Interviewer: The target is a peptidase M15B domain-containing protein from Microbacterium, possibly just one domain of it: MSALDVIPIPGHPGMYARRAFIDAWTTAGSPPLNSAGRLYGEQKRLYDGWVNRKPGFNPADNPDDERQALAHVRFVAGDIDPTPERVRRLAAAGLIRPYSYEPWHWELPNVRQYAIVRAIPKPTPTTTPEQSEEDDMSKPLPLIFKVDPGGYWVLADMEERTYSKVANDVQKDFYINTKRAEPIHGLQPISVIAKFTERP

The starting design is a 78-residue minibinder: SFEDFLERLKEEGERRIKRLLRQGIYDPDELYDAGMEAYEELMPDIDVDENEAYLEFSKMVVEFIRDNGDRYEEIAEE

Structure prediction before any mutation:
């Protein structure tokens, strides 16, 4: 497991950070975290609140300016309620507090060397090929939609004029969430695939 | 009491921050550090939870600096 891997923070459901941050935080005694890694959308909300002077919003880096530290978006920072003991232990573990007036905020040194995290990693199935927008330029995605009558999902290749039945909602969600199929909203008439060849 | 100690910290912390504002020092890090010197200067009664007092006082100092940022010149003239 690489020090750069973004993983769940022990004891903090729904919070993530790079293993390097988690290791330092653990050495400091694992003090409770209020916040850790953030994706673009949450960081943008905090930044907008700050620049618009909304009550209760603290200073936050602009996620549209990658020259800024963006330590939470690089998943190498966490917010911790300060106590003198926590300050001492976090500093001794190699974390830094770059802004005195943000006494909760701790980050790894040299945060800009860490890439901005675009998505929380999910376990990759062993046999699942990776798909990306760049890969989509080489072949159109199959469509996935629910048919009427029948009420079942199909994965339809419009170029090859083939289809297969999708076994359940878990498979449907897999194709959609991994961008292996383009979803069509709503029930579609079964005649859309009437002349298609069913795959095994 | 805890409440009495926190009030003394607040009064002393704000006094130290206002001293810097009168000198034209508006840097939030310098203001925060100055305010927090009150915690090092005022000794609590033995029955005050130091960690809780530190945390609550740190929040007060941050809030003062953050929420009054458009009034520093006005405050300096008080």
């Amino acid at each position: 497991m690489s020090a750069l891997d973004v993983i769940p923070i022990p004891g903090h459901p729904g919070m993530y950070a790079r293993r390097a941050f988690i290791d330092a935080w653990t050495t400091a005694g694992s003090p409770p975290l209020n916040s850790a890694g953030r994706l673009y959308g949450e960081q943008k909300r905090l930044y907008d609140g700050w620049v618009n002077r909304k009550p209760g919003f603290n200073p936050a880096d602009n996620p549209d300016d990658e020259r800024q530290a963006l330590a939470h978006v690089r998943f190498v920072a966490g917010d911790i309620d300060p106590t003198p003991e926590r300050v001492r232990r976090l500093a001794a573990a190699g974390l830094i507090r770059p802004y005195s007036y943000e006494p909760w905020h701790w980050e790894l040194p040299n945060v800009r060397q860490y890439a901005i995290v675009r998505a929380i990693p999910k376990p990759t199935p062993t046999t699942t090929p990776e798909q990306s927008e760049e890969d989509d330029m080489s072949k159109p995605l199959p469509l996935i939609f629910k048919v009427d009558p029948g009420g079942y999902w199909v994965l339809a290749d419009m170029e090859e004029r083939t289809y297969s039945k999708v076994a359940n909602d878990v498979q449907k969600d897999f194709y959609i969430n991994t961008k292996r199929a383009e979803p069509i909203h709503g029930l579609q008439p079964i005649s859309v695939i009437a002349k298609f060849t069913e795959r095994p | 009491s805890f409440e009495d100690f926190l009030e003394r910290l607040k009064e002393e912390g704000e006094r130290r921050i206002k001293r810097l504002l009168r000198q034209g020092i508006y840097d939030p890090d310098e203001l925060y550090d100055a305010g927090m010197e009150a915690y090092e200067e005022l000794m609590p009664d033995i029955d005050v939870d130091e960690n809780e007092a530190y945390l609550e006082f740190s929040k007060m100092v941050v809030e003062f600096i953050r929420d009054n940022g458009d009034r520093y010149e006005e405050i300096a003239e008080e």

How does it sit on the target?

Designer: Every structure and binding effect here is predicted by computation, not measured. Two binder helices lie mostly against target loops. On helix 2, P28, D29, Y32 and D33 meet the target's stretch from Y99 to P103. On helix 3, N51, Y54 and L55 cover target D81 to P84, V62 rests on target P103 and W104, and R66 reaches target G56 and N58. This design is our incumbent, the running best against which a variant is compared.

Interviewer: What happens with P28W+V62S+R66Q?

Designer: P28 touches target Y101, V62 covers target P103 and W104, and R66 lies against target G56 while hydrogen bonding to N58. Predicted binding is greatly reduced, and no reliable pose emerges. Added bulk, lost hydrophobic contact or lost charge could each contribute, but their effects cannot be separated here.

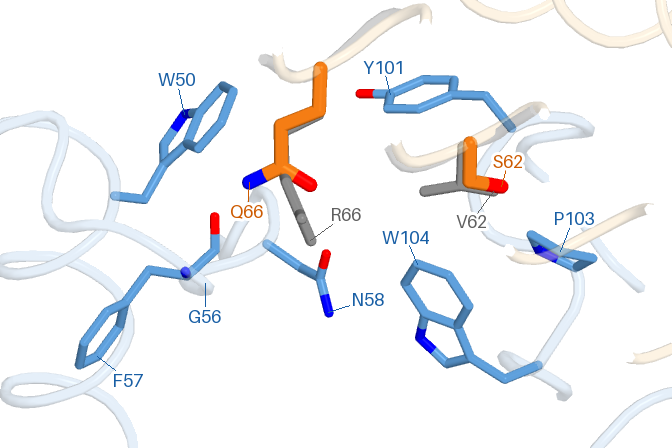
R66Q and V62S overlaid on the incumbent's pose, with old side chains gray, new ones orange, and target residues including N58, P103 and W104 blue. Only one of the repeated predictions is pictured each time, with dashes for its possible hydrogen bonds; the text goes by what most predictions agree on, which may be fewer bonds.

Interviewer: And P28L+D29N+Y54M?

Designer: Beside P28's contact with target Y101, D29 nestles against Y99 to Y101, hydrogen bonding to the backbone of S100 and Y101. Binder Y54 covers target P82 to P84. This design underperforms badly in silico, with no dependable placement. Both contact helices change, so no single mutation takes the blame.

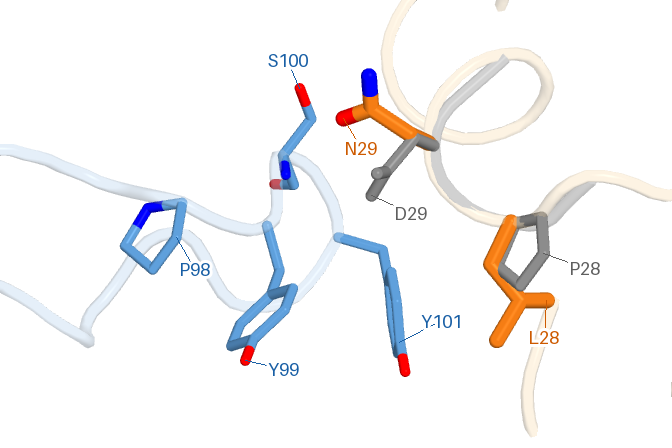
D29N and P28L overlaid on the incumbent's pose, near target Y99, S100 and Y101.

Interviewer: What about D29Y alone?

Designer: It replaces the aspartate that bonds to the target backbone at S100 and Y101. Predicted binding is sharply reduced. The pose is uncertain, but a large ring probably cannot reproduce the close hydrogen bonds of a short polar side chain.

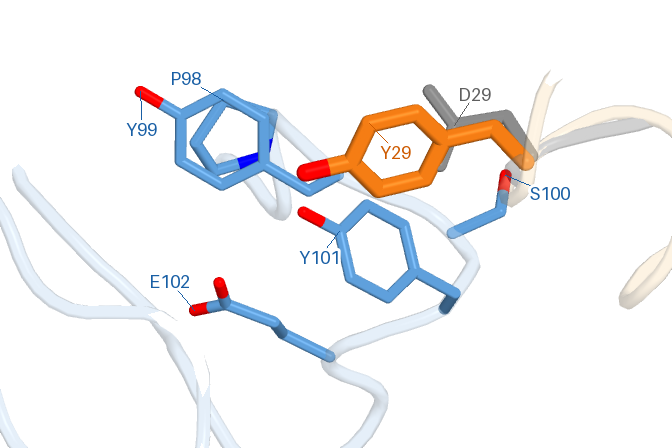
D29Y overlaid on the incumbent's pose, beside target P98 to E102.

Interviewer: How does P28Y fare?

Designer: The proline rests against target Y101, and the tyrosine version falls far short of the incumbent in silico. No trustworthy pose shows why. This design may depend on proline's compact shape or rigidity.

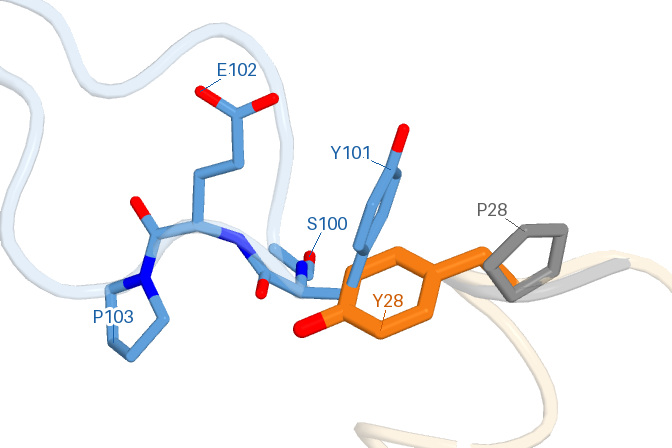
P28Y overlaid on the incumbent's pose, near target S100 to P103.

Interviewer: And R66Y, on helix 3?

Designer: Arginine touches target G56 and hydrogen bonds to N58. With tyrosine, predicted binding is much reduced and the binder's position is unclear. A stiff ring may fit this loop less readily than a flexible side chain.

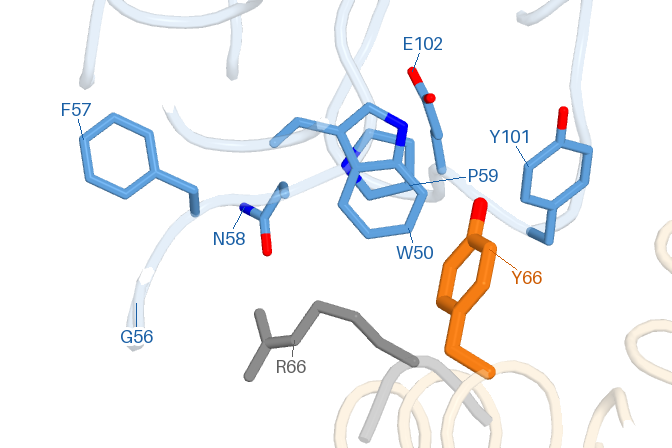
R66Y with target residues including W50, G56 and N58.

Interviewer: What does D29I+Y39V+N51M do?

Designer: D29 bonds to the target backbone, Y39 only grazes target P84, and N51 sits against target T83. The combination underperforms severely in silico and yields no convincing pose. Isoleucine's side chain cannot hydrogen bond, a plausible cost, though the other mutations may matter too.

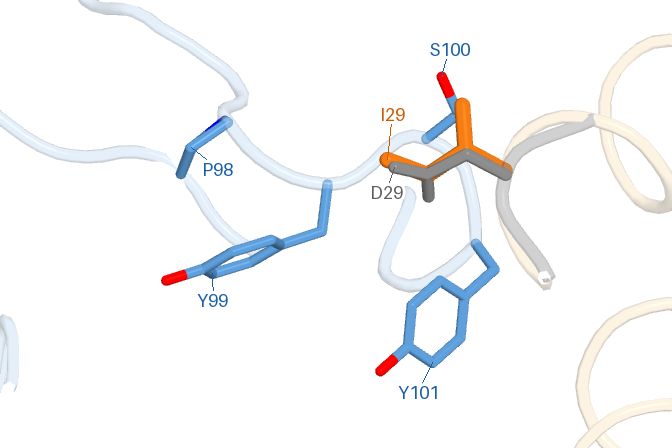
D29I overlaid on the incumbent's pose, beside target P98 to Y101.

Interviewer: What comes of S58M?

Designer: The serine makes only glancing contact with target P82 and P103. Methionine leaves predicted binding strongly reduced. Without a reliable pose, I can only suggest that a larger side chain is hard to accommodate between those prolines.

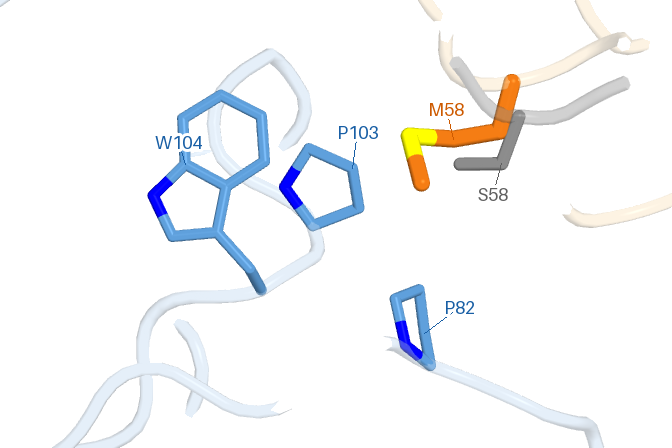
S58M with target P82, P103 and W104.

Interviewer: And G69R?

Designer: G69 lies in a binder loop after helix 3 and has no consistent target contact. Predicted binding is improved, making this the incumbent. The arginine lies against target W50 and R53. Its long chain and flat guanidinium group suit an aromatic surface, and that added contact apparently outweighs the nearby positive charge of R53.

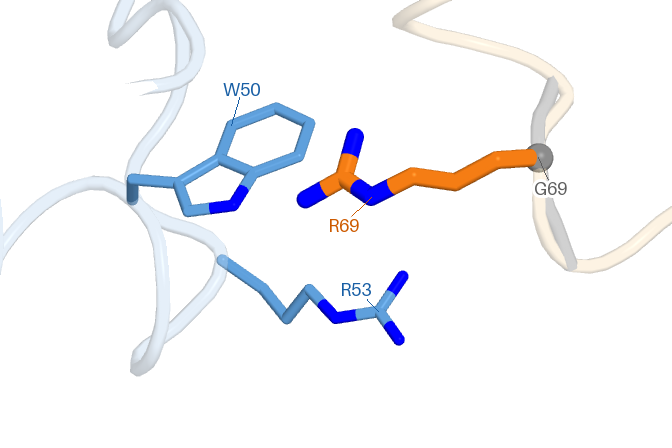
G69R near target W50 and R53, with the previous binder overlaid on the new pose.

Interviewer: With R69 in place, what does D29Y do?

Designer: It again removes the aspartate holding the backbone of target S100 and Y101. The design underperforms the incumbent in silico. Y29 touches target Y99 and Y101 and hydrogen bonds to E102, while binder R69 gains a bond to the backbone of target W50. These seem not to compensate for the original backbone bonds.

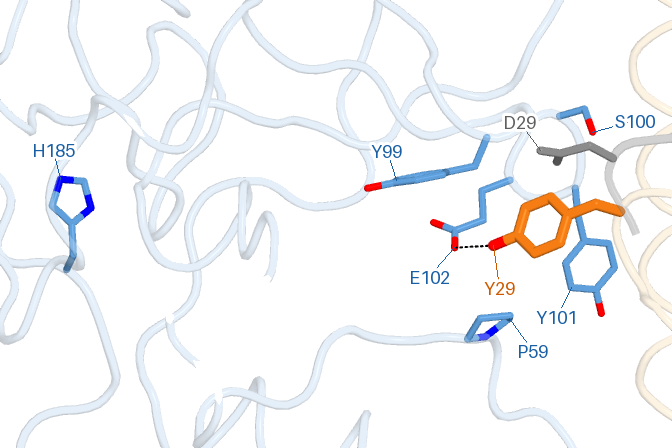
D29Y with target residues including Y99, Y101 and E102.

Interviewer: How about N51F?

Designer: The asparagine contacts target T83. Phenylalanine brings a large reduction in predicted binding, although it keeps that contact and also reaches target R86. The contacts do not explain so large a loss; perhaps this polar patch is a poor setting for a hydrophobic ring.

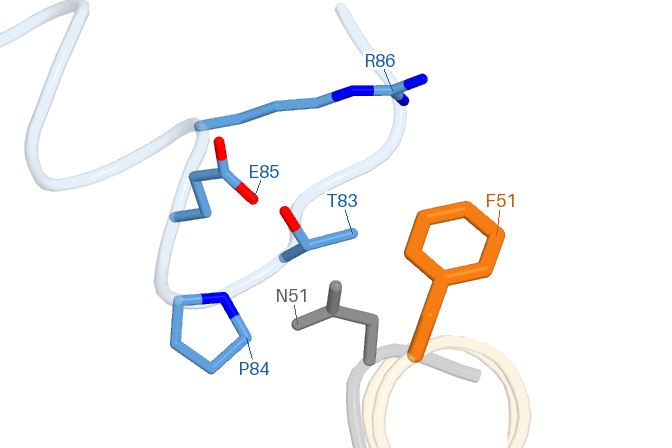
N51F beside target T83 to R86.

Interviewer: And S58Y?

Designer: This replaces the serine that skims target P82 and P103. Predicted binding is reduced. Tyrosine presses against both prolines and target W104, and binder L55 picks up target T83. As with methionine, the bulk may disturb how the helix sits, so more contact need not mean a better fit.

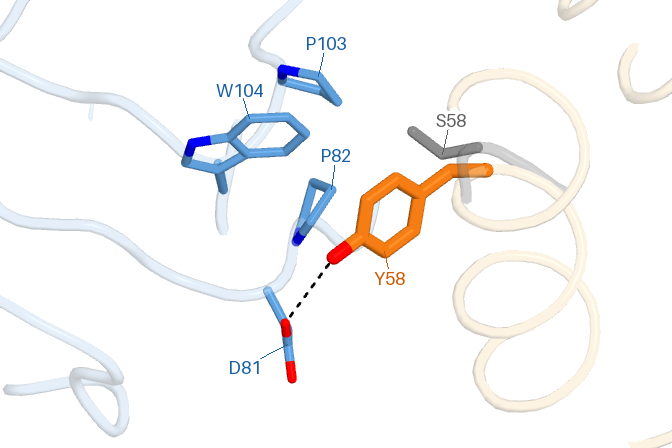
S58Y with target D81, P82, P103 and W104.

Interviewer: What happens with D29N+M60A+Y72L?

Designer: D29 holds the target's Y99 to Y101 loop, whereas M60 on helix 3 and Y72 on helix 4 make no lasting target contact. The design outperforms the incumbent in silico, so all three mutations carry forward with G69R. N29 retains the bonds to the backbone of target S100 and Y101, bonds to S100 through its own backbone, and touches target Y99 and H185. Asparagine's similar size and added hydrogen bond donor may suit this loop, but the other two mutations could act through the binder's fold, and none is isolated.

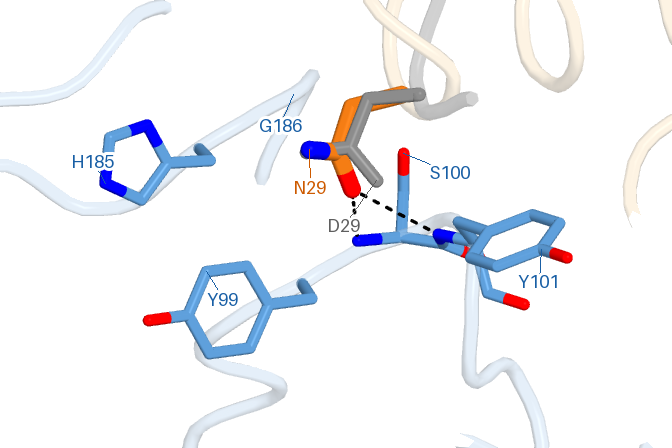
D29N with target Y99, S100, Y101, H185 and G186.

Interviewer: From there, what about Y54N?

Designer: The tyrosine spans target P82, T83 and P84. Predicted binding is heavily reduced, with no well-defined pose. Aromatic rings often stack favorably on prolines, and asparagine probably offers too little surface to do the same job.

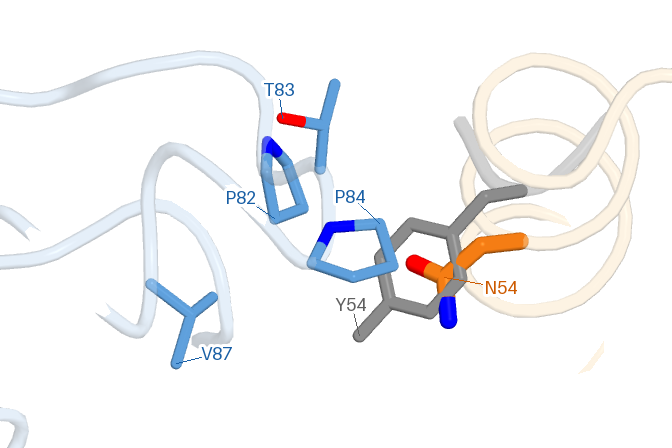
Y54N with target P82, T83, P84 and V87.

Interviewer: And P28I+N29Q+Y32T?

Designer: P28 meets target Y101, N29 bonds to that loop's backbone, and Y32 lies across target S100, Y101 and P103. In silico, this underperforms by a wide margin. The binder adopts a different pose, with I28 against target Y47, W50, P59, A60 and Q68. Q29 touches target Y99 and bonds to E102, while T32 retains only target Y101. Together the mutations probably undo helix 2's fit to the loop.

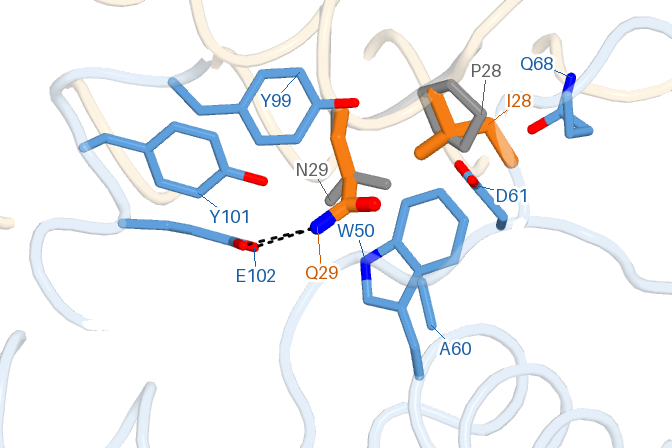
N29Q and P28I near target W50, Q68, Y99 and E102, with the incumbent overlaid on the variant's pose.

Interviewer: How does P28R+D33N+L55F compare?

Designer: P28 touches target Y101, and L55 contacts target D81 and P82. In the incumbent, D33 hydrogen bonds to target S100 and to the backbone of L187, which it also rests against. Predicted binding is reduced. R28 adds target W50 and F55 keeps leucine's partners, but N33 holds only target S100. Losing L187 may be the cost, though any of the three mutations could contribute.

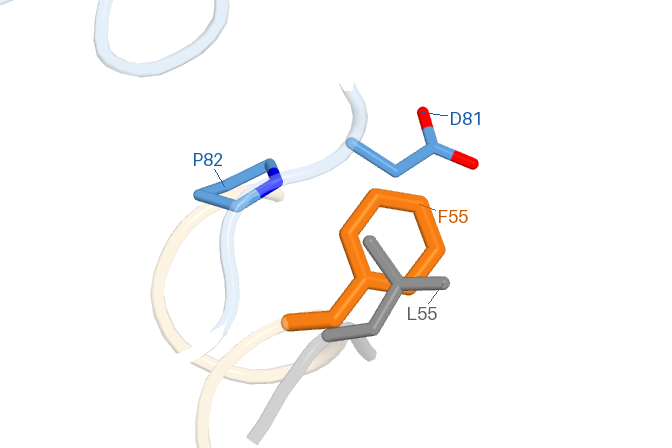
L55F beside target D81 and P82.

Interviewer: What does R66N do?

Designer: R66 touches target G56, bonds to N58 and, through its own backbone, bonds to target Y101. Predicted binding is essentially unchanged, and the incumbent stays. N66 gives up those contacts and lies against target W50. Arginine thus seems dispensable in this design. The earlier loss with tyrosine could reflect its bulk or the different starting sequence.

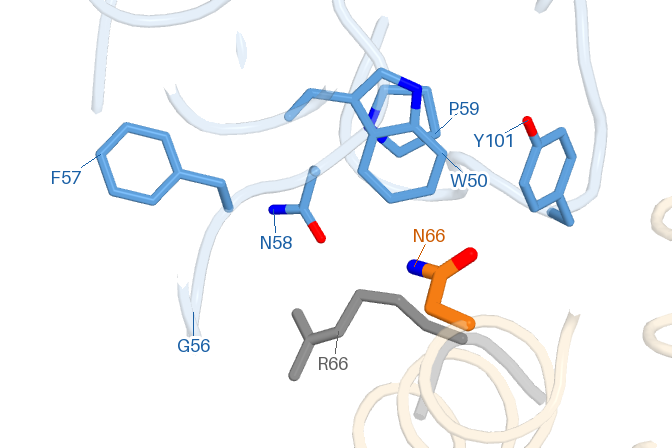
R66N with target residues including W50, G56, N58 and Y101.

Interviewer: And Y32T+S58I+R69Q?

Designer: Y32 covers target S100, Y101 and P103, S58 brushes target P82 and P103, and R69 meets target W50 and R53. The design greatly underperforms in silico and cannot be placed reliably. It removes a ring, enlarges position 58 and replaces an arginine favored earlier, any of which might hurt.

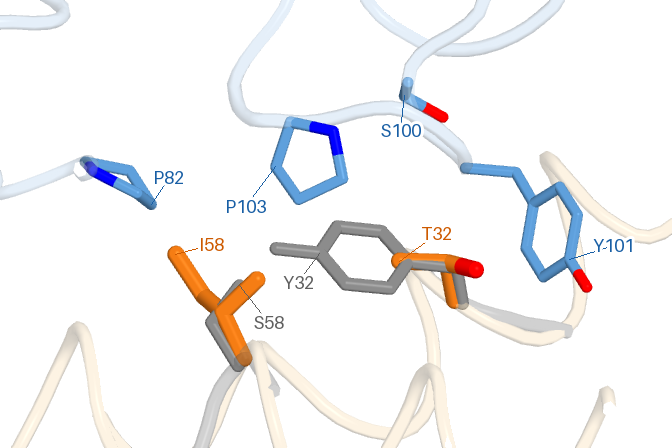
Y32T and S58I overlaid on the incumbent's pose, near target P82, S100, Y101 and P103.

Interviewer: What about P28Y on this incumbent?

Designer: Proline still sits against target Y101. This time predicted binding is about unchanged, and the incumbent keeps its place. Y28 also contacts target Y101, while binder N29 gains target G186 and loses the bond from its own backbone to target S100. The same mutation is very costly in the starting design, so the mutations carried forward may make this position more forgiving.

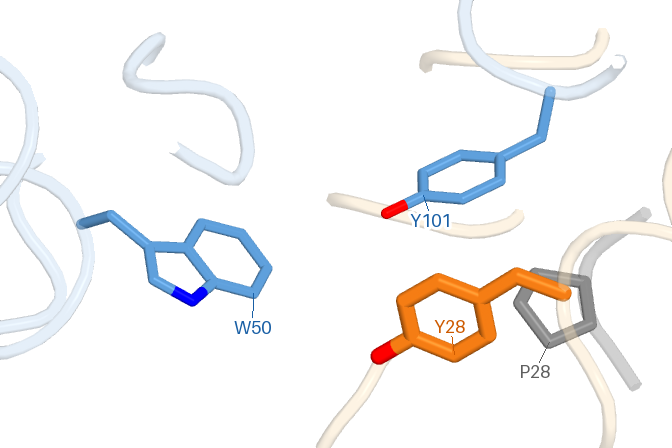
P28Y with target W50 and Y101.

Interviewer: Which design ranks highest overall?

Designer: The one carrying D29N+M60A+G69R+Y72L, which far outperforms the start in silico and has a confidently predicted interface: SFEDFLERLKEEGERRIKRLLRQGIYDPNELYDAGMEAYEELMPDIDVDENEAYLEFSKAVVEFIRDNRDRLEEIAEE

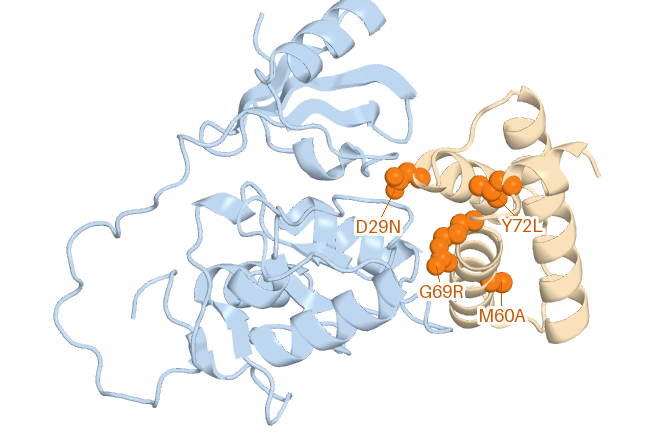
The whole final complex, with the target pale blue, the binder pale orange and the side chains of D29N+M60A+G69R+Y72L as orange spheres.

Interviewer: So what does this target want from a binder?

Designer: The predictions favor a short polar side chain at binder position 29, asparagine or aspartate, bonding to the backbone of target S100 and Y101. They favor tyrosine at 54 over target P82 to P84, and arginine at 69 against target W50 and R53, where binder D70 also forms a salt bridge to R53. Aromatic Y32, polar D33 and hydrophobic L55 and V62 fill out the binder's face, though the evidence for them comes only from contacts and combined mutations.

Binder positions 28 and 66 allow some latitude in the best design, accepting tyrosine and asparagine respectively without gain. The predictions argue against tyrosine at 29, phenylalanine at 51, a small polar replacement at 54 and bulky side chains at 58. They favor keeping 51 polar and 58 small, even where a larger residue would touch more of the target.